Substitutions in a minibinder against spindle pole body component 110-like

The target is spindle pole body component 110-like from Nicotiana sylvestris.

Target sequence: MELSQNITGMALRTLITETEREHLERRRMAIYEKMSSKYQRYRAKHRAMADIYNQDPEFQLFREGLKQREDQLERKIEELRERDEELMKVVARNSELEASLKAVEVEGLKGELNVGADKLAASVSGTASLENALRVCRSELTEEKEASNRKVAGLEGRGKELEAELYALNGQVASLREKDASRRS

Starting binder sequence: GELERAYRQASPSSQRVIRELYPKLREARATGDPDDVTEAFLDLALPVNQEQARAALRFYQAFEAS

Folding the sequences together gives this model.
Amino acid sequence: MELSQNITGMALRTLITETEREHLERRRMAIYEKMSSKYQRYRAKHRAMADIYNQDPEFQLFREGLKQREDQLERKIEELRERDEELMKVVARNSELEASLKAVEVEGLKGELNVGADKLAASVSGTASLENALRVCRSELTEEKEASNRKVAGLEGRGKELEAELYALNGQVASLREKDASRRS
Amino acid sequence: GELERAYRQASPSSQRVIRELYPKLREARATGDPDDVTEAFLDLALPVNQEQARAALRFYQAFEAS
Repeated sequence: MELSQNITGMALRTLITETEREHLERRRMAIYEKMSSKYQRYRAKHRAMADIYNQDPEFQLFREGLKQREDQLERKIEELRERDEELMKVVARNSELEASLKAVEVEGLKGELNVGADKLAASVSGTASLENALRVCRSELTEEKEASNRKVAGLEGRGKELEAELYALNGQVASLREKDASRRS
Repeated sequence: GELERAYRQASPSSQRVIRELYPKLREARATGDPDDVTEAFLDLALPVNQEQARAALRFYQAFEAS
């Protein structure tokens, strides 16, 4: 598995996650703005009604109903704030967990790299040791070969000396045989 | 029923206000948001006199009940 492919995949995943977070945030803000706008419009109209008809008993129940609805909207807006806050906590925790998982993965890879580096160093050292032993062995073989050649040359020299002695002795014998033959006849 | 009765019991000037109100209430109801119906009533009831607003309120209440 190639390192470049893994790095590219990690970068793409990070970009997609960030984009999804931005989209979610924009959607939450849009909902919040719509609800807040409705609340403000309702509140303004409720106040205008109260200013005009505050003494009219026929409108009393209607005004009470408007107030109840205004309070309901206010509670829903607060609920959205609370849910948004909780969601942001979950998003933050998820980001922390992702960072922790990446840190554990990185530490594991560092350990594997260290073991690999140690094995490589041992192999390199072992190779250097063997190369040195081979160099020494070749040097010893060369010295032995040279010593053997000197010994052979010496034996050949002695062989030639012995041949010369034999040739000289054969000459002496032939001379003595001539003298012996001459005395007989 | 109750809707027609609320209209017929209103003064002629209040009936004119109701005639403007009714189509806006129907349009607002079609959106599916009850707050739109309430807002449609308020938009027409705030600028009219008190008699017209009372007649509009009674009509609105009958509309909500229908």

All structures and binding changes here are computed predictions, not measurements.

1. Introducing Ala53Met into the binder lowers its predicted affinity. Ala53, in binder helix 4, sits against target Tyr53 and Phe59. Methionine keeps those neighbours and reaches target Met49, but binder Val48 loses its backbone hydrogen bond to target Tyr53, and binder Leu57 leaves target Glu58. The longer side chain may crowd a spot that suits alanine. The starting design remains the incumbent.

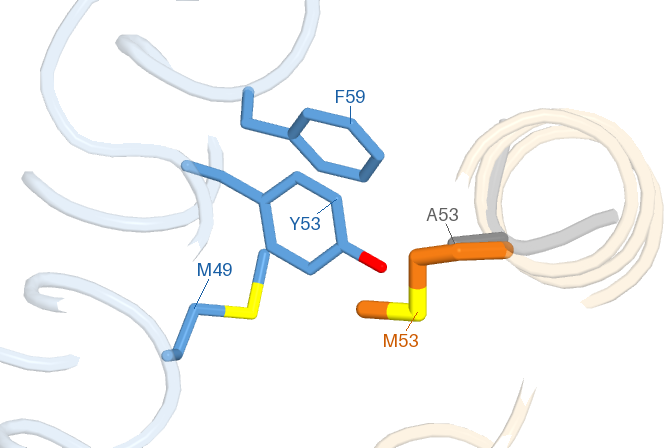
Ala53Met beside target Met49, Tyr53 and Phe59, with the old side chain gray, the new one orange and target residues blue. Here and below, any dashes link polar atoms that lie close in one sampled model; a bond that most other predictions lack is treated as absent in the text.

2. For Val48Thr, the model expects binding to hold about level. This binder loop residue hydrogen-bonds to target Tyr53 through the backbone, before and after. Threonine resembles valine in size and branching, which probably lets the loop keep its shape. The substitution is not kept.

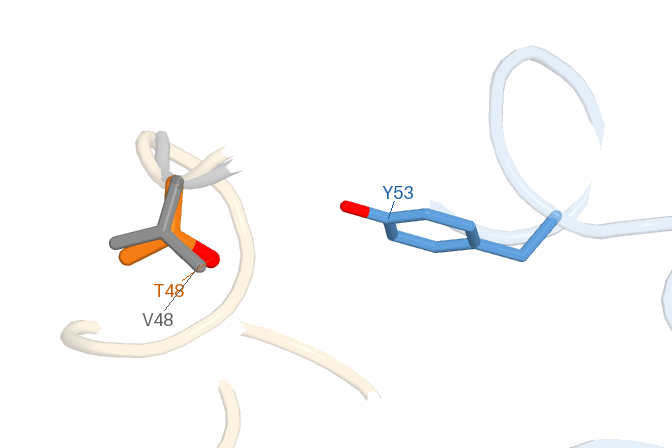
Val48Thr next to target Tyr53.

3. When Asp33Asn+Asp35Glu+Asp43Glu goes into the binder, predicted affinity falls sharply. In the incumbent, these aspartates form salt bridges: Asp33 with target Lys38, Asp35 with target Lys38 and Arg69, and Asp43 with target Lys45. The variant cannot be placed reliably on the target. Removing one charge and lengthening the other acids may spoil the pairing, though their effects cannot be separated. The incumbent stays.

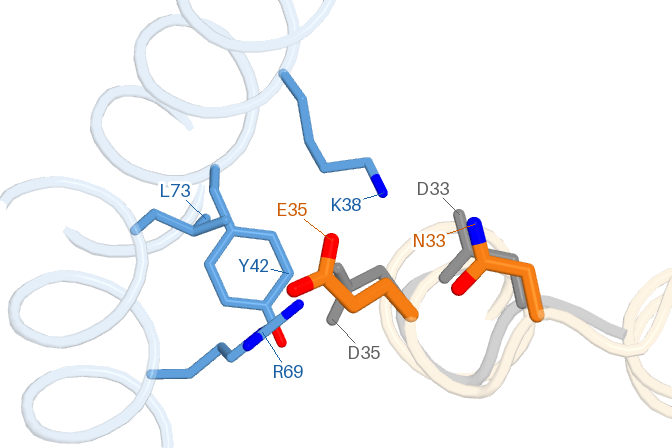
Asp35Glu and Asp33Asn laid onto the incumbent's pose, near target Lys38, Tyr42 and Arg69.

4. Leu42Arg+Gln50Leu+Arg54Lys binding outlook: likely strongly negative. Binder Leu42, in helix 3, normally nestles against target Lys45, Phe62 and Leu66. Binder Gln50 hydrogen-bonds to target Asp56, and binder Arg54 pairs with target Asp56 and Glu58. No dependable complex emerges for the variant. Arginine would bring positive charge to a greasy patch beside a lysine, a plausible penalty, but the other substitutions may contribute. None is kept.

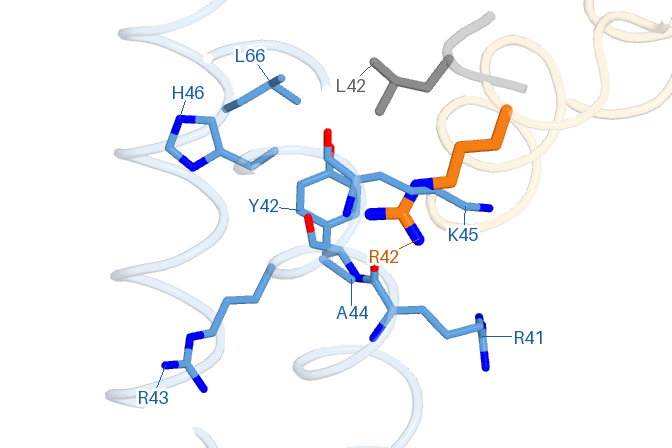
Leu42Arg overlaid on the incumbent's pose, among target residues including Tyr42, Lys45 and Leu66.

5. The predicted outcome of Arg54Tyr for engagement of the target is a large loss. Tyrosine still rests against target Glu58, but the salt bridges to target Asp56 and Glu58 are gone. The binder's Val48 hydrogen bond and its Leu57 contact with target Glu58 also disappear. This single substitution suggests that the acidic patch needs a positive partner, and that bulk is no replacement. Arg54 stays.

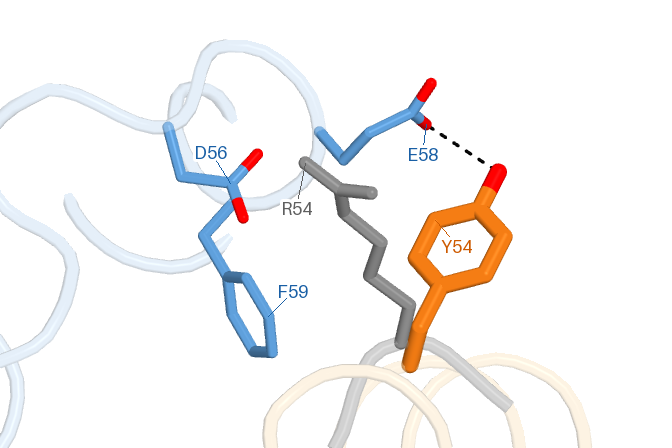
Arg54Tyr with target Asp56, Glu58 and Phe59.

6. Introducing Glu39Asp+Leu42Met+Leu46Phe greatly lowers the binder's predicted affinity. Along the incumbent's helix 3, Glu39 pairs with target Arg41 and Lys45, Leu42 meets target Phe62 and Leu66, and Leu46 covers target Ala48 and Met49. The variant's placement is uncertain. Each substitution preserves charge or hydrophobic character, so side-chain length or shape probably matters somewhere along this face. The incumbent is unchanged.

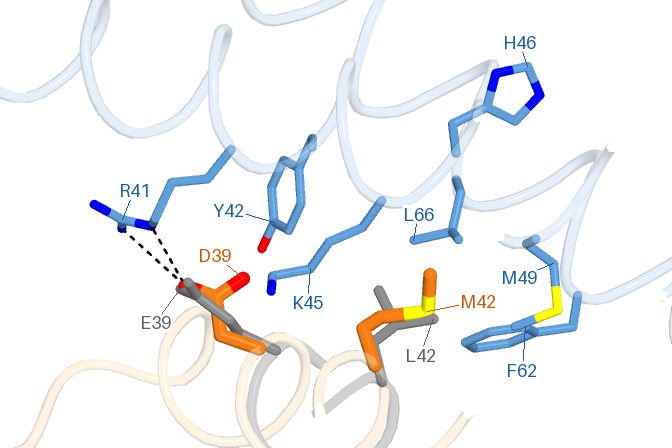
Leu42Met and Glu39Asp near target Arg41, Lys45, Phe62 and Leu66.

7. For Asn49Ser, the model expects binding to stay about the same. Either residue in this binder loop only grazes target Tyr53. Binder Val48 loses its hydrogen bond and binder Leu57 its contact with target Glu58, at no evident cost, so those same losses are unlikely to explain variants 1 and 5 alone. Asn49 is retained.

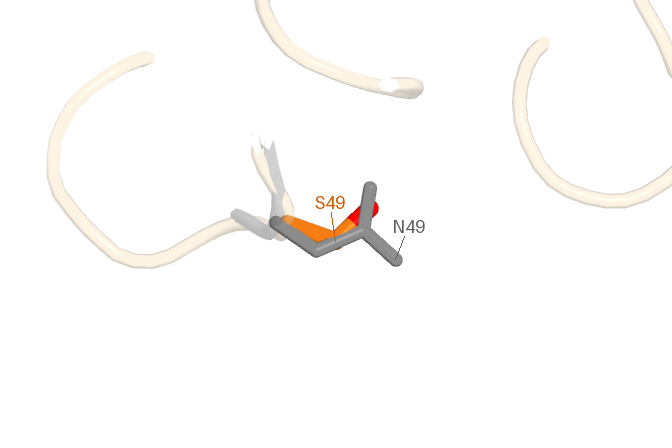
Asn49Ser, with no target residue near enough to draw.

8. When Asp35Glu+Glu39Pro+Leu57Ala goes into the binder, computed affinity drops steeply. The substitutions alter the acids facing target Lys38, Arg41, Lys45 and Arg69, and trim a leucine that lies against target Glu58, Phe59 and Phe62. The model finds no convincing bound arrangement. Proline may disrupt binder helix 3 and alanine may leave a gap, but neither is tested alone. The starting design is still the incumbent.

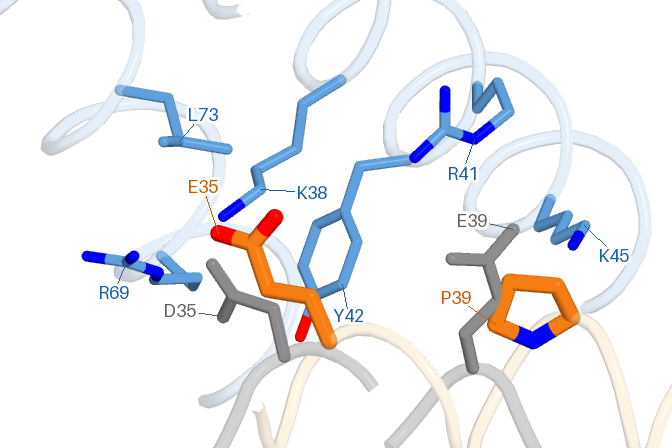
Asp35Glu and Glu39Pro superimposed on the incumbent's pose, with target Lys38, Arg41, Lys45 and Arg69.

9. The predicted outcome of Glu39Phe for engagement of the target is an improvement. The binder gives up glutamate's salt bridges to target Arg41 and Lys45, and the new ring lies against target Arg41 and Tyr42. Binder Asp43 picks up a salt bridge to Arg41, while the binder's Val48 hydrogen bond is lost. An aromatic ring plausibly suits the flat faces of arginine and tyrosine, with the neighbouring acid taking over the charge pairing. This variant becomes the incumbent.

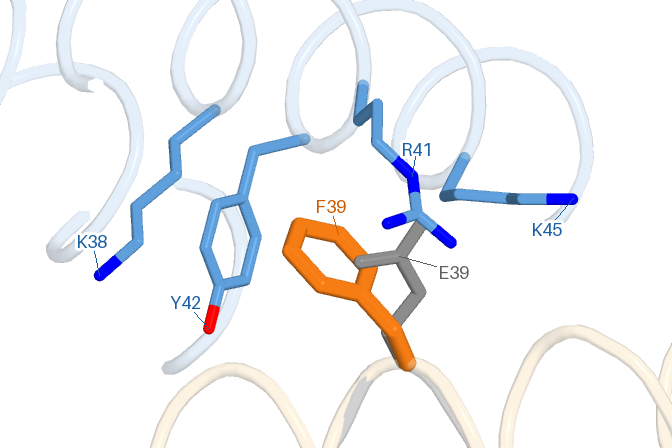
Glu39Phe with target Lys38, Arg41, Tyr42 and Lys45.

10. Arg26Glu+Leu57Phe+Tyr60Phe binding outlook: likely negative. Binder Phe57 keeps leucine's contacts with target Glu58, Phe59 and Phe62, and binder Phe60 stays on target Phe62. Position 26, in binder helix 2, has no lasting contact with the target in either form. Binder Arg54 stops packing against target Glu58 but keeps its salt bridges. These small shifts do not clearly explain the decline, and the set is dropped.

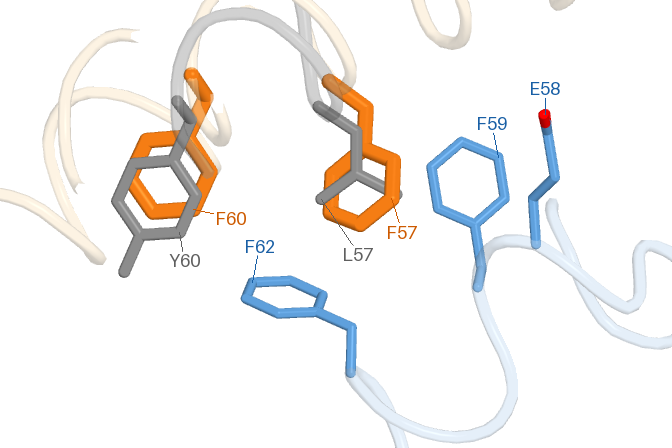
Leu57Phe and Tyr60Phe with target Glu58, Phe59 and Phe62.

11. Introducing Pro47Lys+Leu57Phe+Tyr60Phe into the binder raises its predicted affinity. The phenylalanines again keep their predecessors' partners, and binder position 47 makes no steady target contact before or after. Elsewhere, binder Thr38 gains target Phe62, binder Leu42 gains target Met49, and binder Gln50 gains target Ile52. Gln50 loses its hydrogen bond to target Asp56, and binder Ala53 leaves target Tyr53. Since variant 10 shares both phenylalanines, the difference lies in adding Pro47Lys, retaining Arg26, or both. Replacing proline at the end of helix 3 may let the binder settle more closely. All three substitutions join Glu39Phe in the new incumbent.

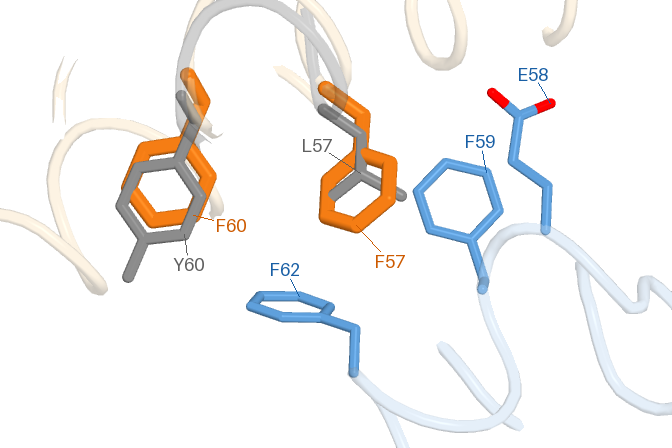
Leu57Phe and Tyr60Phe in this variant, beside target Glu58, Phe59 and Phe62.

12. For Phe39Gln, the model expects binding to fall sharply. The incumbent's Phe39 lies against target Arg41, Tyr42 and Lys45, whereas the variant has no trustworthy placement. Glutamine offers neither phenylalanine's broad ring nor the original glutamate's charge, so it probably lacks both ways of engaging this patch. Phe39 stays.

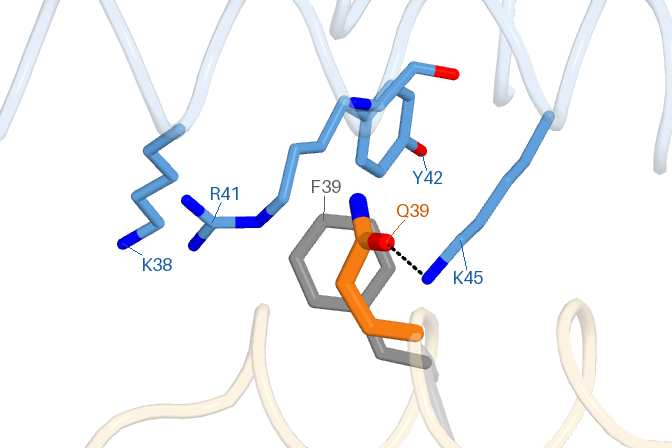
Phe39Gln with target Lys38, Arg41, Tyr42 and Lys45.

13. When Phe39Met+Asp43Phe+Arg54Ala goes into the binder, predicted affinity falls far below the incumbent's. The binder loses its ring at 39, the acid that pairs with target Arg41 and Lys45, and the base that pairs with target Asp56 and Glu58. The bound geometry is unresolved. Variant 5 suggests that losing Arg54 could be costly enough alone, so little can be concluded about the other substitutions. None is carried forward.

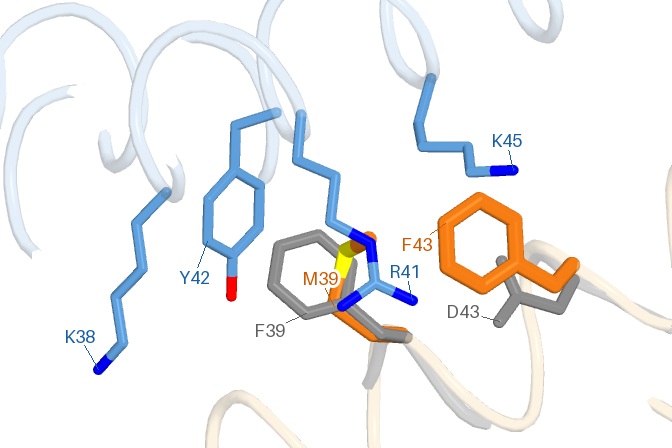
Phe39Met and Asp43Phe laid onto the incumbent's pose, near target Arg41, Tyr42 and Lys45.

14. Asp35Thr+Phe41Leu+Leu46Arg binding outlook: likely very negative. Besides its salt bridges, the incumbent's Asp35 hydrogen-bonds to target Tyr42. Binder Phe41 touches target Phe62, and binder Leu46 covers target Ala48 and Met49. The variant's contacts cannot be read with confidence. A missing negative charge, a missing ring and a new charge against a nonpolar surface are all possible causes. The incumbent stands.

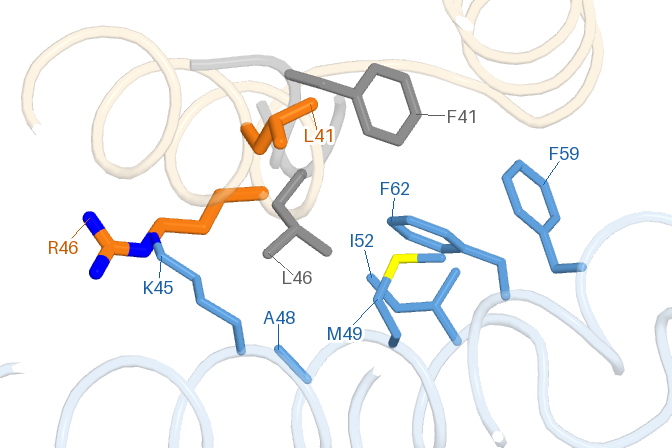
Leu46Arg and Phe41Leu overlaid on the incumbent's pose, near target Ala48, Met49, Phe59 and Phe62.

15. The predicted outcome of Arg54Glu for engagement of the target is a severe loss. Binder Arg54 forms salt bridges with target Asp56 and Glu58 and also leans on target Phe59. With glutamate there, the model settles on no reliable complex. Repulsion between acids is a likely reason, and together with Arg54Tyr this points to a need for positive charge here. Arg54 is retained.

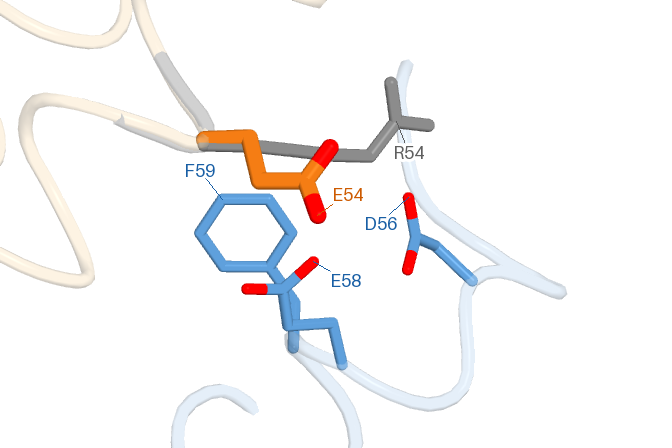
Arg54Glu superimposed on the incumbent's pose, with target Asp56, Glu58 and Phe59.

16. Introducing Phe41Arg+Asp43Leu+Phe60Arg greatly lowers the binder's modelled affinity. In the incumbent, Phe41 and Phe60 both meet target Phe62, while Asp43 pairs with target Arg41 and Lys45. How the variant would sit is unclear. It offers charges to an aromatic ring and a nonpolar group to a charged patch, and either mismatch could account for the loss. The set is dropped.

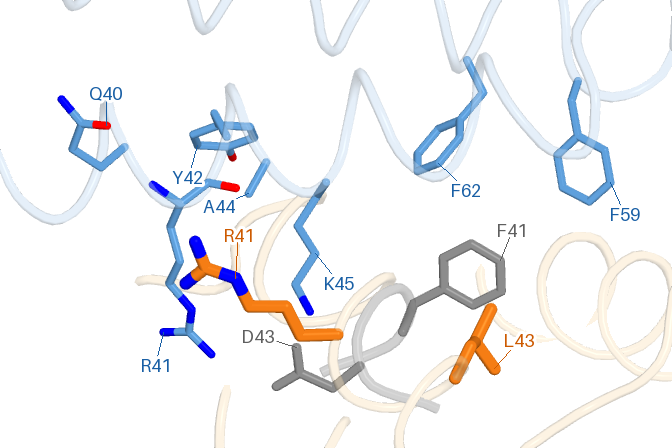
Asp43Leu and Phe41Arg laid onto the incumbent's pose, near target Arg41, Lys45, Phe59 and Phe62.

17. For Asp35Thr+Asp43Phe+Phe60Leu, the model expects binding to fall steeply. The binder loses acids that pair with target Lys38, Arg69, Arg41 and Lys45, along with a ring against target Phe62. No credible binding mode emerges. Poorer charge complementarity is a reasonable explanation, though a contribution from Phe60Leu cannot be excluded. The incumbent stays.

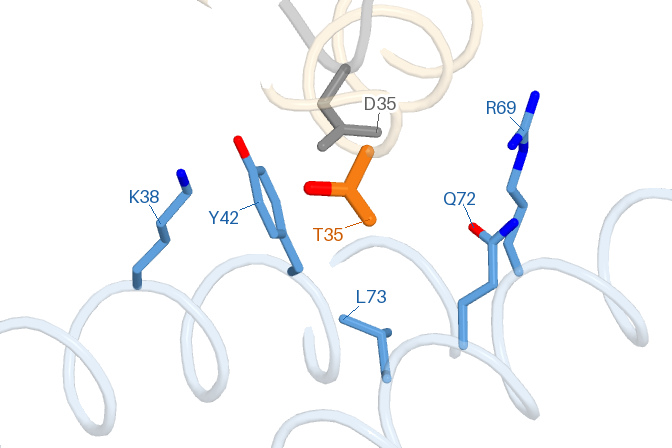
Asp35Thr near target Lys38, Tyr42 and Arg69.

The best design overall is variant 11, which carries Glu39Phe+Pro47Lys+Leu57Phe+Tyr60Phe. Its predicted binding is far better than the starting design's, and its interface is modelled with confidence.

Final binder sequence: GELERAYRQASPSSQRVIRELYPKLREARATGDPDDVTFAFLDLALKVNQEQARAAFRFFQAFEAS

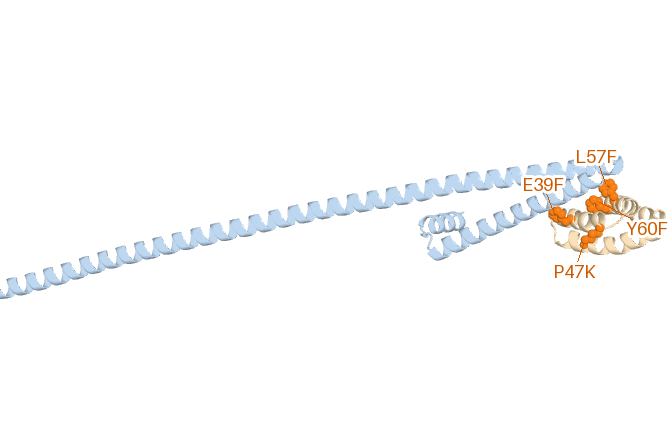
The final complex, with the target pale blue, the binder pale orange and side chains that differ from the start as orange spheres.

The predictions favor a binder whose helices 3 and 4 present a nonpolar centre flanked by complementary charges. In the centre, binder Thr38, Phe41, Leu42, Phe57 and Phe60 gather around target Phe62, while binder Leu46 covers target Ala48 and Met49. On one flank, binder Asp33, Asp35 and Asp43 meet the target's basic Lys38, Arg41, Lys45 and Arg69. Support for these positions comes only from contacts and combined substitutions. Single substitutions make the clearest case for an aromatic ring at binder position 39, against target Arg41 and Tyr42, and for arginine at binder position 54, facing target Asp56 and Glu58 on the other flank.

Alanine is preferred to methionine at binder position 53, and binder loop positions 48 and 49 tolerate the mild changes tried. Binder Phe57 and Phe60 are favored in the company of Lys47 and Arg26, with no evidence that they help alone. The predictions argue against glutamine at 39 and against removing or reversing the charge at 54. Less directly, they also argue against stripping the binder's aspartates, putting proline in the middle of helix 3, or placing arginine in the nonpolar centre.